# Substitutions in a nanobody directed at a Micrococcaceae glucose-6-phosphate dehydrogenase

The starting design was a 113-residue nanobody that the model could not place reliably on its target, a sequence annotated as glucose-6-phosphate dehydrogenase from Micrococcaceae and possibly a single domain of it. All structures and binding effects described here were computed, not measured.

Target: MLLDNDVFREFDRMVKQAFNGSPGFDRAHLMPMDAWKDEQGFHAELEIPGIDPDAVELSVERNVLKIRATRPEQATDDQLLVRERAWGAFGRDLILSDHLDVDNIHAHYEDGLLRLDIPITEKSKPKRIAITKGNRSKELTS

Starting nanobody: DVQLQASGGGSVQAGGSLRLSCVASQNIFSTYKVGWYRQVPGSQRERVALIFNGIKIYAGSVEGRFTISRDNAKNSIYLQMNNLKPEDSAVYYCRAMGSGDYWGQGTQVTVSS

Predicted starting complex, target first:
């Protein structure tokens, strides 16, 4: 078996939730998302072009990550000839594995993409000799 | 040396609102990871709200009720706390993390039922 059953089962739940959308958001207000996992943890990229990073909000309670973003309505709304871009509130909800270190979520918005990286908890990693690498706690705050 | 000064705490009835302020002695809030933590006696400090790379991160227990904001011109961050509950009672600390790690002295918030 390449992966532990518990890790595989939890990843399957995350994928199902991500693909089925989120409560309260229609298809036009979902952020298209790619997600994957590797030895470092869970990763996602969400498309939300044309917003300020301050318009992105994350919240975490237990094992649920709520991702929210807002695109403002066009300033010249009454002068628009065509309005095809969705605006307002966008969102997705992800169910996080207990193996993920939610206190060290790394988030970065650039070029219309929100990148999320959520590391595996130290307790959930395979036993490793490289515990002397030393960068995790000084650069990441808990 | 950077100093953080937190203020705005007080006593309020459940359902009320308070606004916390934190002022830095130097202009660090534009580049540092900054936010608010809270502590009930006998417990560890818990993250309440954080701004990192411009992105706001909230504890789920305060989502939708608390709003963090930043005013770089005033070297300040704020925490608007609405619909306060008794479990929000704590000492609130501001923190700035970058090349250094700085804490404010804390401000007491007490919410009575």
């Amino acid at each position: 078996m390449l992966l532990d059953n518990d890790v595989f089962r939890e990843f399957d739940r995350m994928v199902k939730q991500a693909f089925n959308g989120s409560p309260g958001f229609d298809r036009a207000h979902l952020m298209p998302m790619d997600a994957w996992k590797d030895e470092q943890g869970f990763h996602a990229e969400l498309e939300i072009p044309g917003i300020d990073p301050d318009a992105v909000e994350l919240s975490v309670e237990r094992n649920v990550l709520k991702i929210r973003a807002t695109r403002p309505e066009q300033a010249t709304d009454d002068q628009l000839l065509v309005r095809e871009r969705a605006w307002g509130a966008f969102g997705r909800d992800l169910i996080l594995s207990d193996h993920l270190d939610v206190d060290n979520i790394h988030a970065h918005y650039e070029d219309g993409l929100l990148r999320l990286d959520i590391p595996i908890t130290e307790k959930s990693k395979p036993k490793r000799i490289a515990i002397t690498k030393g960068n995790r706690s000084k650069e990441l705050t808990s | 040396d950077v100093q953080l000064q937190a203020s705005g705490g007080g006593s309020v009835q459940a359902g009320g609102s308070l606004r916390l302020s934190c002022v830095a002695s130097q202009n660090i809030f534009s580049t540092y990871k900054v936010g608010w933590y809270r502590q009930v006696p006998g417990s560890q400090r818990e993250r309440v709200a954080l701004i990192f790379n411009g992105i706001k991160i909230y504890a789920g227990s305060v989502e939708g009720r608390f709003t963090i904001s930043r005013d770089n011109a005033k070297n300040s961050i704020y925490l608007q706390m609405n619909n306060l509950k008794p479990e929000d009672s704590a000492v609130y600390y501001c923190r700035a993390m970058g090349s250094g790690d700085y804490w404010g002295q804390g401000t007491q918030v007490t919410v009575s039922s």

Residues are numbered sequentially along each chain, without an antibody scheme. Each step altered the parent sequence, the best nanobody up to that point.

## 1. Binder positions 53, 55, 56 and 95

Tryptophan, methionine and histidine replaced Asn53, Ile55 and Lys56 in CDR2, and histidine replaced Arg95 in CDR3; none had dependable contacts. By the model's reckoning, the variant was a weaker binder than the parent sequence, and it was discarded. Its placement remained uncertain, leaving no structural explanation.

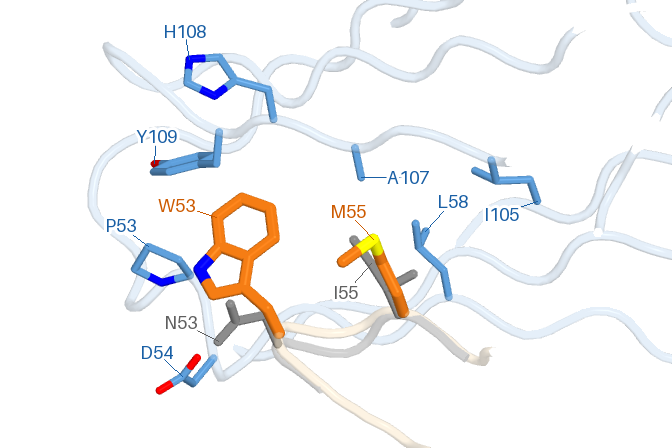
Trp53 and Met55 with target Pro53, Leu58 and His108, the parent superposed on the new pose (old side chains gray, new orange, target blue). The close-ups each come from a single predicted structure, whose polar contacts are dashed; the text goes by what most predictions agree on, which may be fewer bonds.

## 2. Binder positions 52, 54, 57 and 97

Still without a defined interface, the nanobody received serine, isoleucine and methionine in place of Phe52, Gly54 and Ile57 in CDR2, and glutamate in place of Met97 in CDR3. It was predicted to associate less readily and was dropped. No reliable pose emerged, and no single substitution could be blamed.

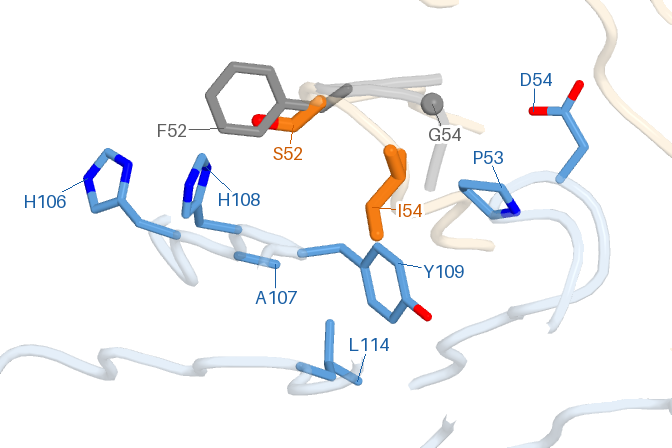
Ser52 and Ile54 with target Pro53, Asp54, His106 and Ala107.

## 3. Binder position 57

Proline was put in place of Ile57, which had no established partner. Computed binding was worse, and isoleucine stayed. Proline restricts the backbone and lacks an amide hydrogen, which may have disturbed CDR2, but the pose was too uncertain to tell.

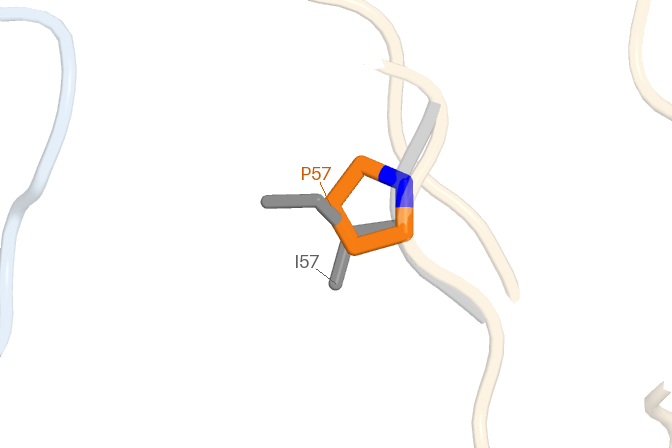
Pro57, the parent superposed on the new pose, with no target residue close enough to draw.

## 4. Binder positions 53, 54, 57 and 58

In the still unplaced CDR2, glutamate replaced Asn53, leucines replaced Gly54 and Ile57, and arginine replaced Tyr58. With these substitutions, binding was expected to be poorer, so the starting sequence remained the parent. Again there were no trustworthy contacts to interpret.

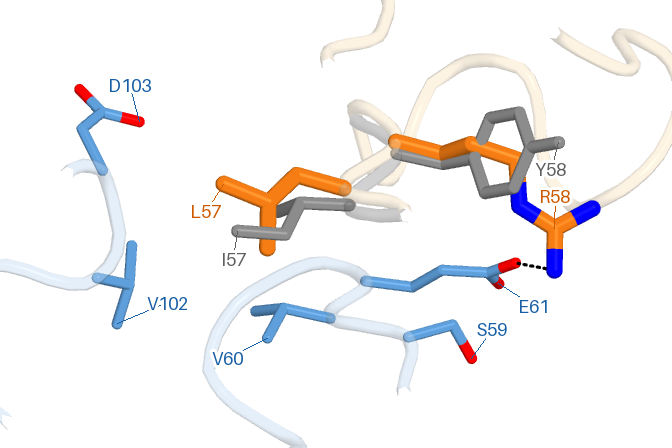
Arg58 and Leu57 with target Ser59, Val60, Glu61 and Asp103, the parent superposed on the new pose.

## 5. Binder position 52

Glutamate was introduced in place of Phe52, a CDR2 residue with no known contacts. By the model's reckoning, this was a far stronger binder, and it became the parent sequence.

A credible pose now appeared, with Glu52 lying against target His106 and hydrogen-bonding to the backbone of target Ala107. A carboxylate can accept a bond from an exposed strand amide, as a phenyl ring cannot, and this probably helped to anchor CDR2.

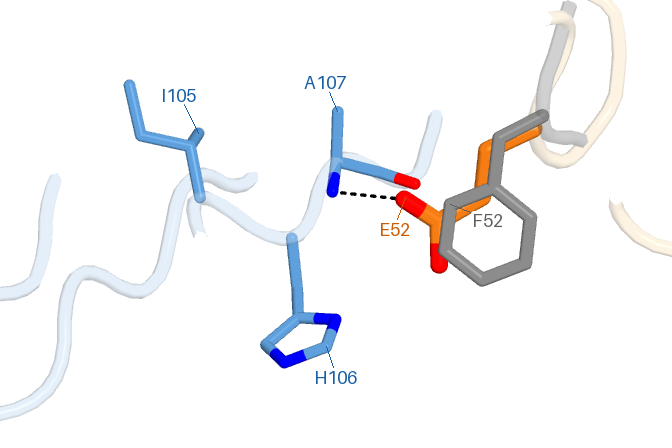
Glu52 in place of phenylalanine, with target Ile105, His106 and Ala107.

## 6. Binder position 33

Histidine took the place of Lys33, a CDR1 residue that grazed target Ile105 and His106. The variant was predicted to associate less readily than the parent sequence, and lysine was retained. His33 made no lasting contact, perhaps because the shorter, less flexible side chain could not span the gap.

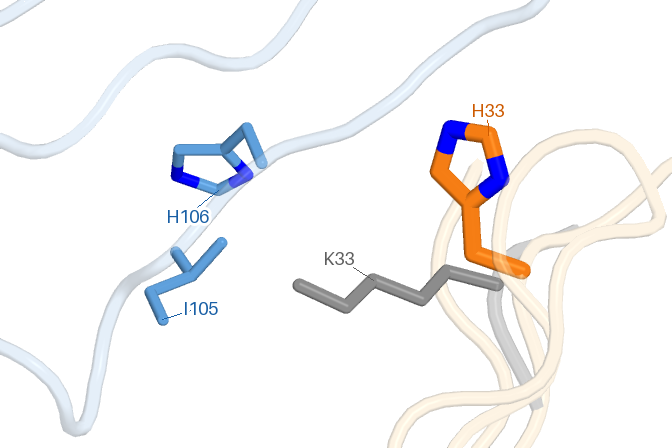
His33 in place of lysine, with target Ile105 and His106.

## 7. Binder position 52

Leucine was placed at Glu52, which had rested on target His106 and bonded to the target's Ala107 backbone. Modelled binding was worse, and glutamate was kept. Leu52 touched both residues but could not form the hydrogen bond, suggesting that nonpolar contact alone was insufficient here.

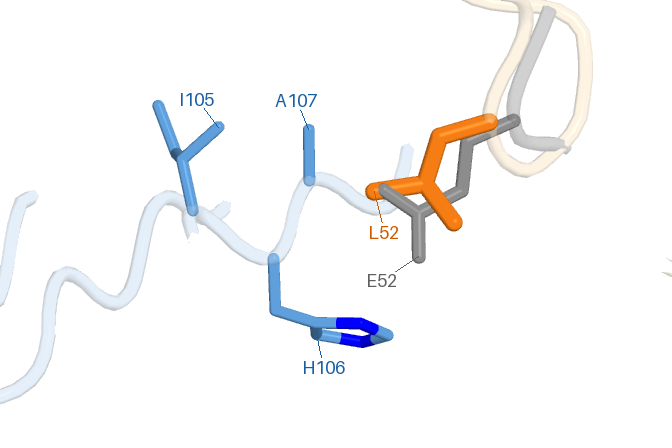
Leu52 in place of glutamate, with target Ile105, His106 and Ala107.

## 8. Binder position 58

Tryptophan was put in place of Tyr58 in CDR2, which lay against target Glu57 and shared main-chain hydrogen bonds with target Leu58 and Val60. With this substitution, binding was expected to be better, and the variant became the parent sequence.

Trp58 preserved those interactions, reached target Ser59 and added a hydrogen bond to target Glu57. The broader indole ring probably covered more of the strand while offering its NH to the acidic side chain.

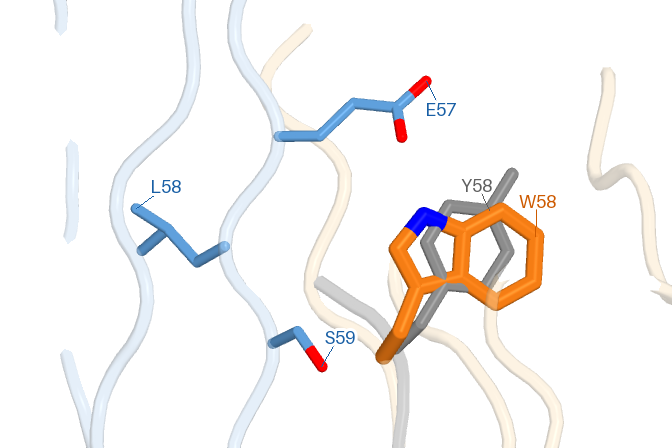
Trp58 with target Glu57, Leu58 and Ser59, the parent superposed on the new pose.

## 9. Binder position 52

Aspartate replaced Glu52, which in the current parent both leaned on and hydrogen-bonded to target His106, besides bonding to the target's Ala107 backbone. By the model's reckoning, the variant was a weaker binder, and it was set aside. Asp52 kept the hydrogen bonds but lost the close fit against the histidine, so glutamate's extra methylene appeared to matter.

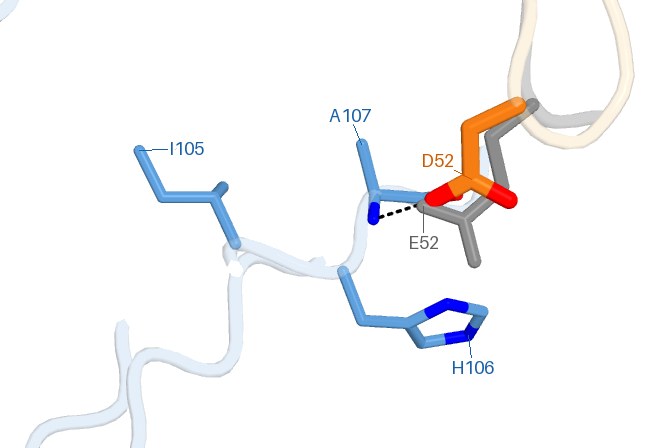
Asp52 in place of glutamate, with target Ile105, His106 and Ala107.

## 10. Binder position 99

Aspartate was introduced in place of Ser99, a CDR3 residue with no persistent target contact. The variant was predicted to associate about as readily as the parent sequence and was not adopted. Asp99 also stayed clear of the target, which presumably left the new charge little to act on.

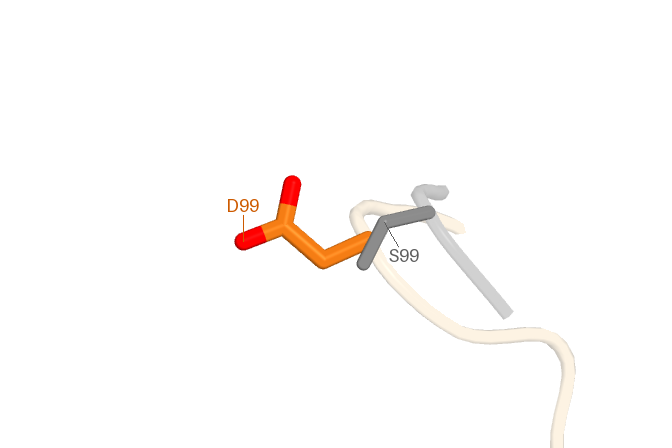
Asp99 in place of serine, with no target residue close enough to draw.

## 11. Binder positions 31, 33, 54 and 97

Glutamate replaced Thr31, arginine Lys33, aspartate Gly54 and isoleucine Met97. In the parent, Lys33 hydrogen-bonded to the backbone of target Ile105, Gly54 brushed target Pro53 and Asp54, and the other two had no regular partners. Computed binding was better, and all four substitutions passed into the parent sequence.

Arg33 now lay against target His106 instead of bonding to the backbone, and binder Asp54 rested on target Pro53. Glu31 and Ile97 remained out of steady contact. Stacking of guanidinium on the histidine ring was a plausible contributor, but no substitution was isolated.

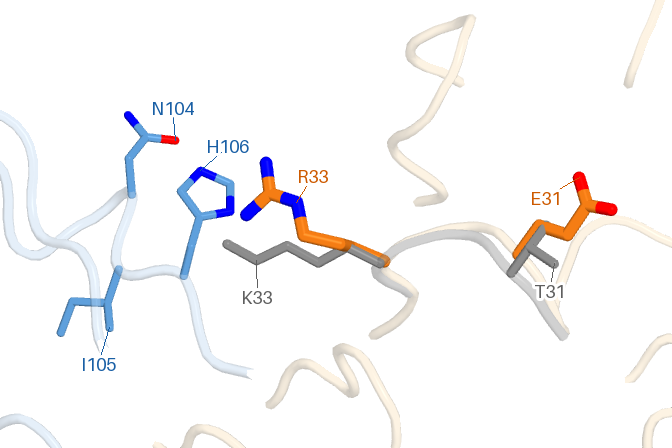
Arg33 and Glu31 with target Asn104, Ile105 and His106.

## 12. Binder position 33

Tyrosine was put in place of Arg33, which lay against target His106. With this substitution, binding was expected to be far poorer, and arginine stayed. Tyr33 had no stable contact, although binder framework residue Arg47 newly pressed against target Asp103. Together with the histidine result, this suggested that a long, flexible, basic side chain suited the position better than a ring.

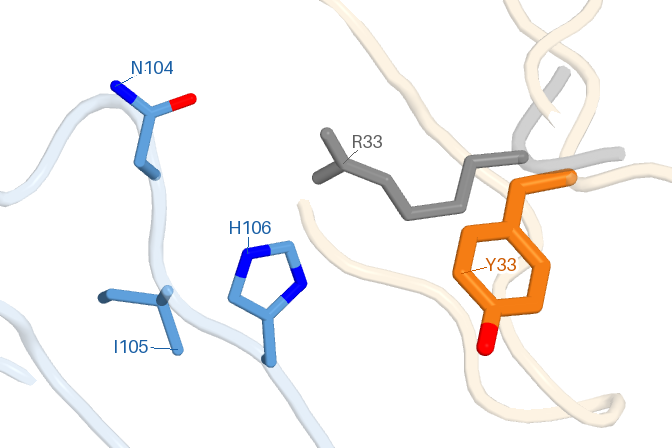
Tyr33 in place of arginine, with target Asn104, Ile105 and His106.

## 13. Binder position 57

Phenylalanine replaced Ile57, which sat against target Leu58. By the model's reckoning, the variant was a far weaker binder, and it was rejected.

Phe57 touched target Ile105 and Ala107 as well as Leu58, and binder Arg47 again met target Asp103, but binder Lys56 no longer lay against target Glu57. The ring may have been too bulky, shifting the neighbouring CDR2 residues despite its added contacts.

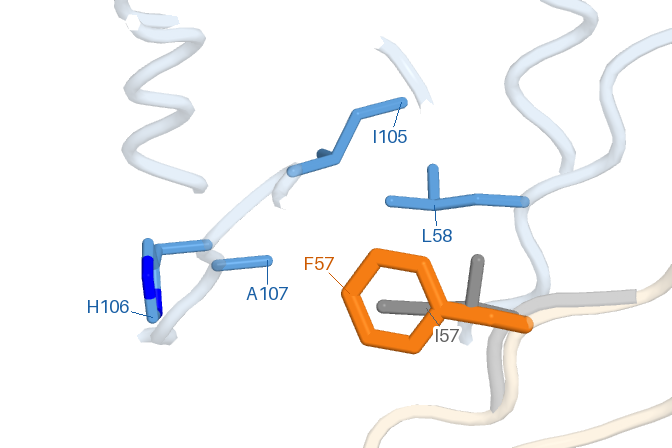
Phe57 in place of isoleucine, with target Leu58, Ile105, His106 and Ala107.

## 14. Binder position 54

Leucine took the place of binder Asp54, which rested on target Pro53. The variant was predicted to associate about as readily as the parent sequence, which was retained. Leu54 touched target Pro53 and Asp54. Since acidic and nonpolar side chains fared alike, the position probably lay at a tolerant rim of the interface.

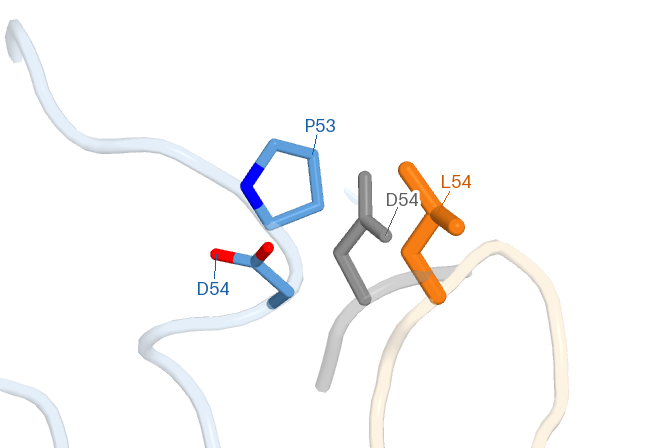
Leu54 in place of aspartate, with target Pro53 and Asp54.

## 15. Binder position 52

Arginine was introduced in place of Glu52, the partner of target His106 and the Ala107 backbone. Modelled binding was far worse, and glutamate was kept. The nanobody could no longer be placed reliably, plausibly because a longer, positive hydrogen-bond donor occupied a site suited to an acceptor.

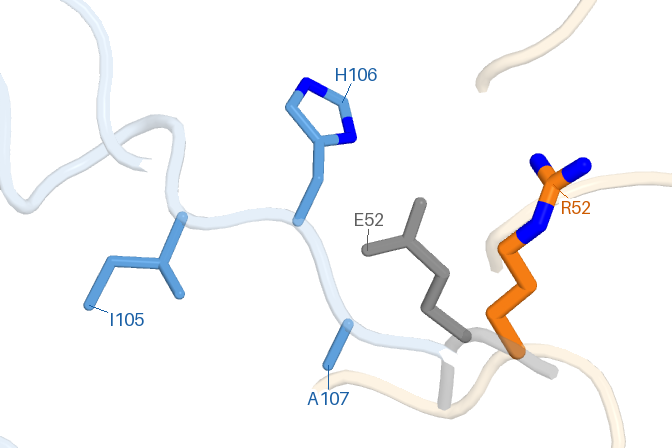
Arg52 with target Ile105, His106 and Ala107, the variant superposed on the parent's pose.

## 16. Binder positions 52, 54, 55 and 57

Proline replaced Glu52, phenylalanines replaced Asp54 and Ile57, and leucine replaced Ile55. Glu52 had engaged target His106 and Ala107, binder Asp54 target Pro53, and Ile57 target Leu58, while Ile55 nestled among target Pro53, Val56, Leu58, Ala107 and His108. With these substitutions, binding was expected to be far poorer, and the variant was discarded.

No dependable pose survived. Removing Glu52 and introducing Phe57 had each been unfavorable alone, so both probably contributed; the effect of Leu55 could not be separated.

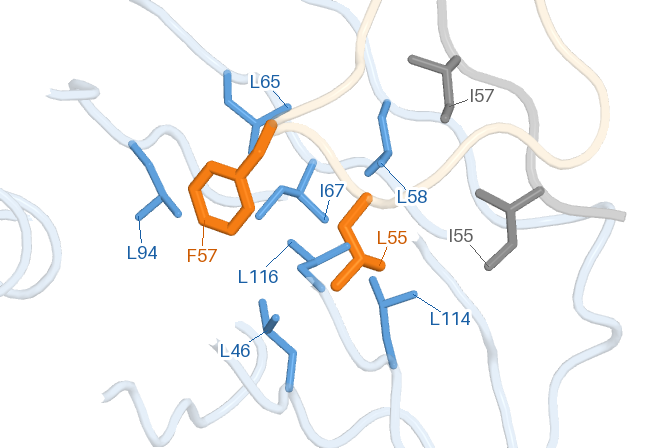
Leu55 and Phe57 with target Leu46, Leu58, Leu65, Ile67 and Leu114, the variant superposed on the parent's pose.

## The resulting design and the target's preferences

The best design came from step 11 and carried Glu31, Arg33, Glu52, Asp54, Trp58 and Ile97. It was predicted to bind far better than the starting nanobody, through a confidently modelled interface.

Final nanobody: DVQLQASGGGSVQAGGSLRLSCVASQNIFSEYRVGWYRQVPGSQRERVALIENDIKIWAGSVEGRFTISRDNAKNSIYLQMNNLKPEDSAVYYCRAIGSGDYWGQGTQVTVSS

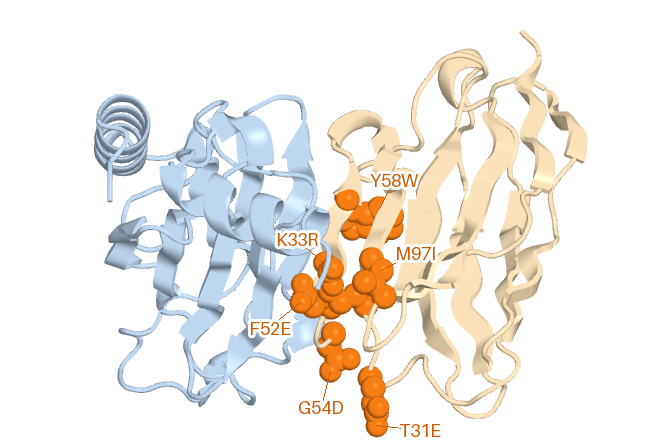
The final complex, with the target pale blue, the binder pale orange and side chains differing from the start as orange spheres.

The predictions favored an interface carried mainly by CDR2 across two target strands. Along one, binder Lys56, Trp58 and Gly60 paired their backbones with target Val56, Leu58 and Val60, while binder Glu63 bonded to target Ser59. Along the other, binder Glu52 and Asn53 bonded to the target's Ala107 backbone, and binder Arg33 flanked target His106. Binder Ile55 lay between the strands, and binder Arg47 reached the backbone of target Val102 and Asp103.

The clearest computed preference was for glutamate at binder position 52, combining hydrogen-bond acceptance with enough length to lie against target His106. The models also favored tryptophan at 58, a long basic residue at 33 and isoleucine at 57. The contacts of Ile55 suggested keeping an aliphatic side chain there, although it was never varied alone, whereas positions 54 and 99 tolerated the substitutions made singly. The predictions argued against nonpolar, shortened or positive side chains at 52, aromatic rings at 33, and phenylalanine or proline at 57.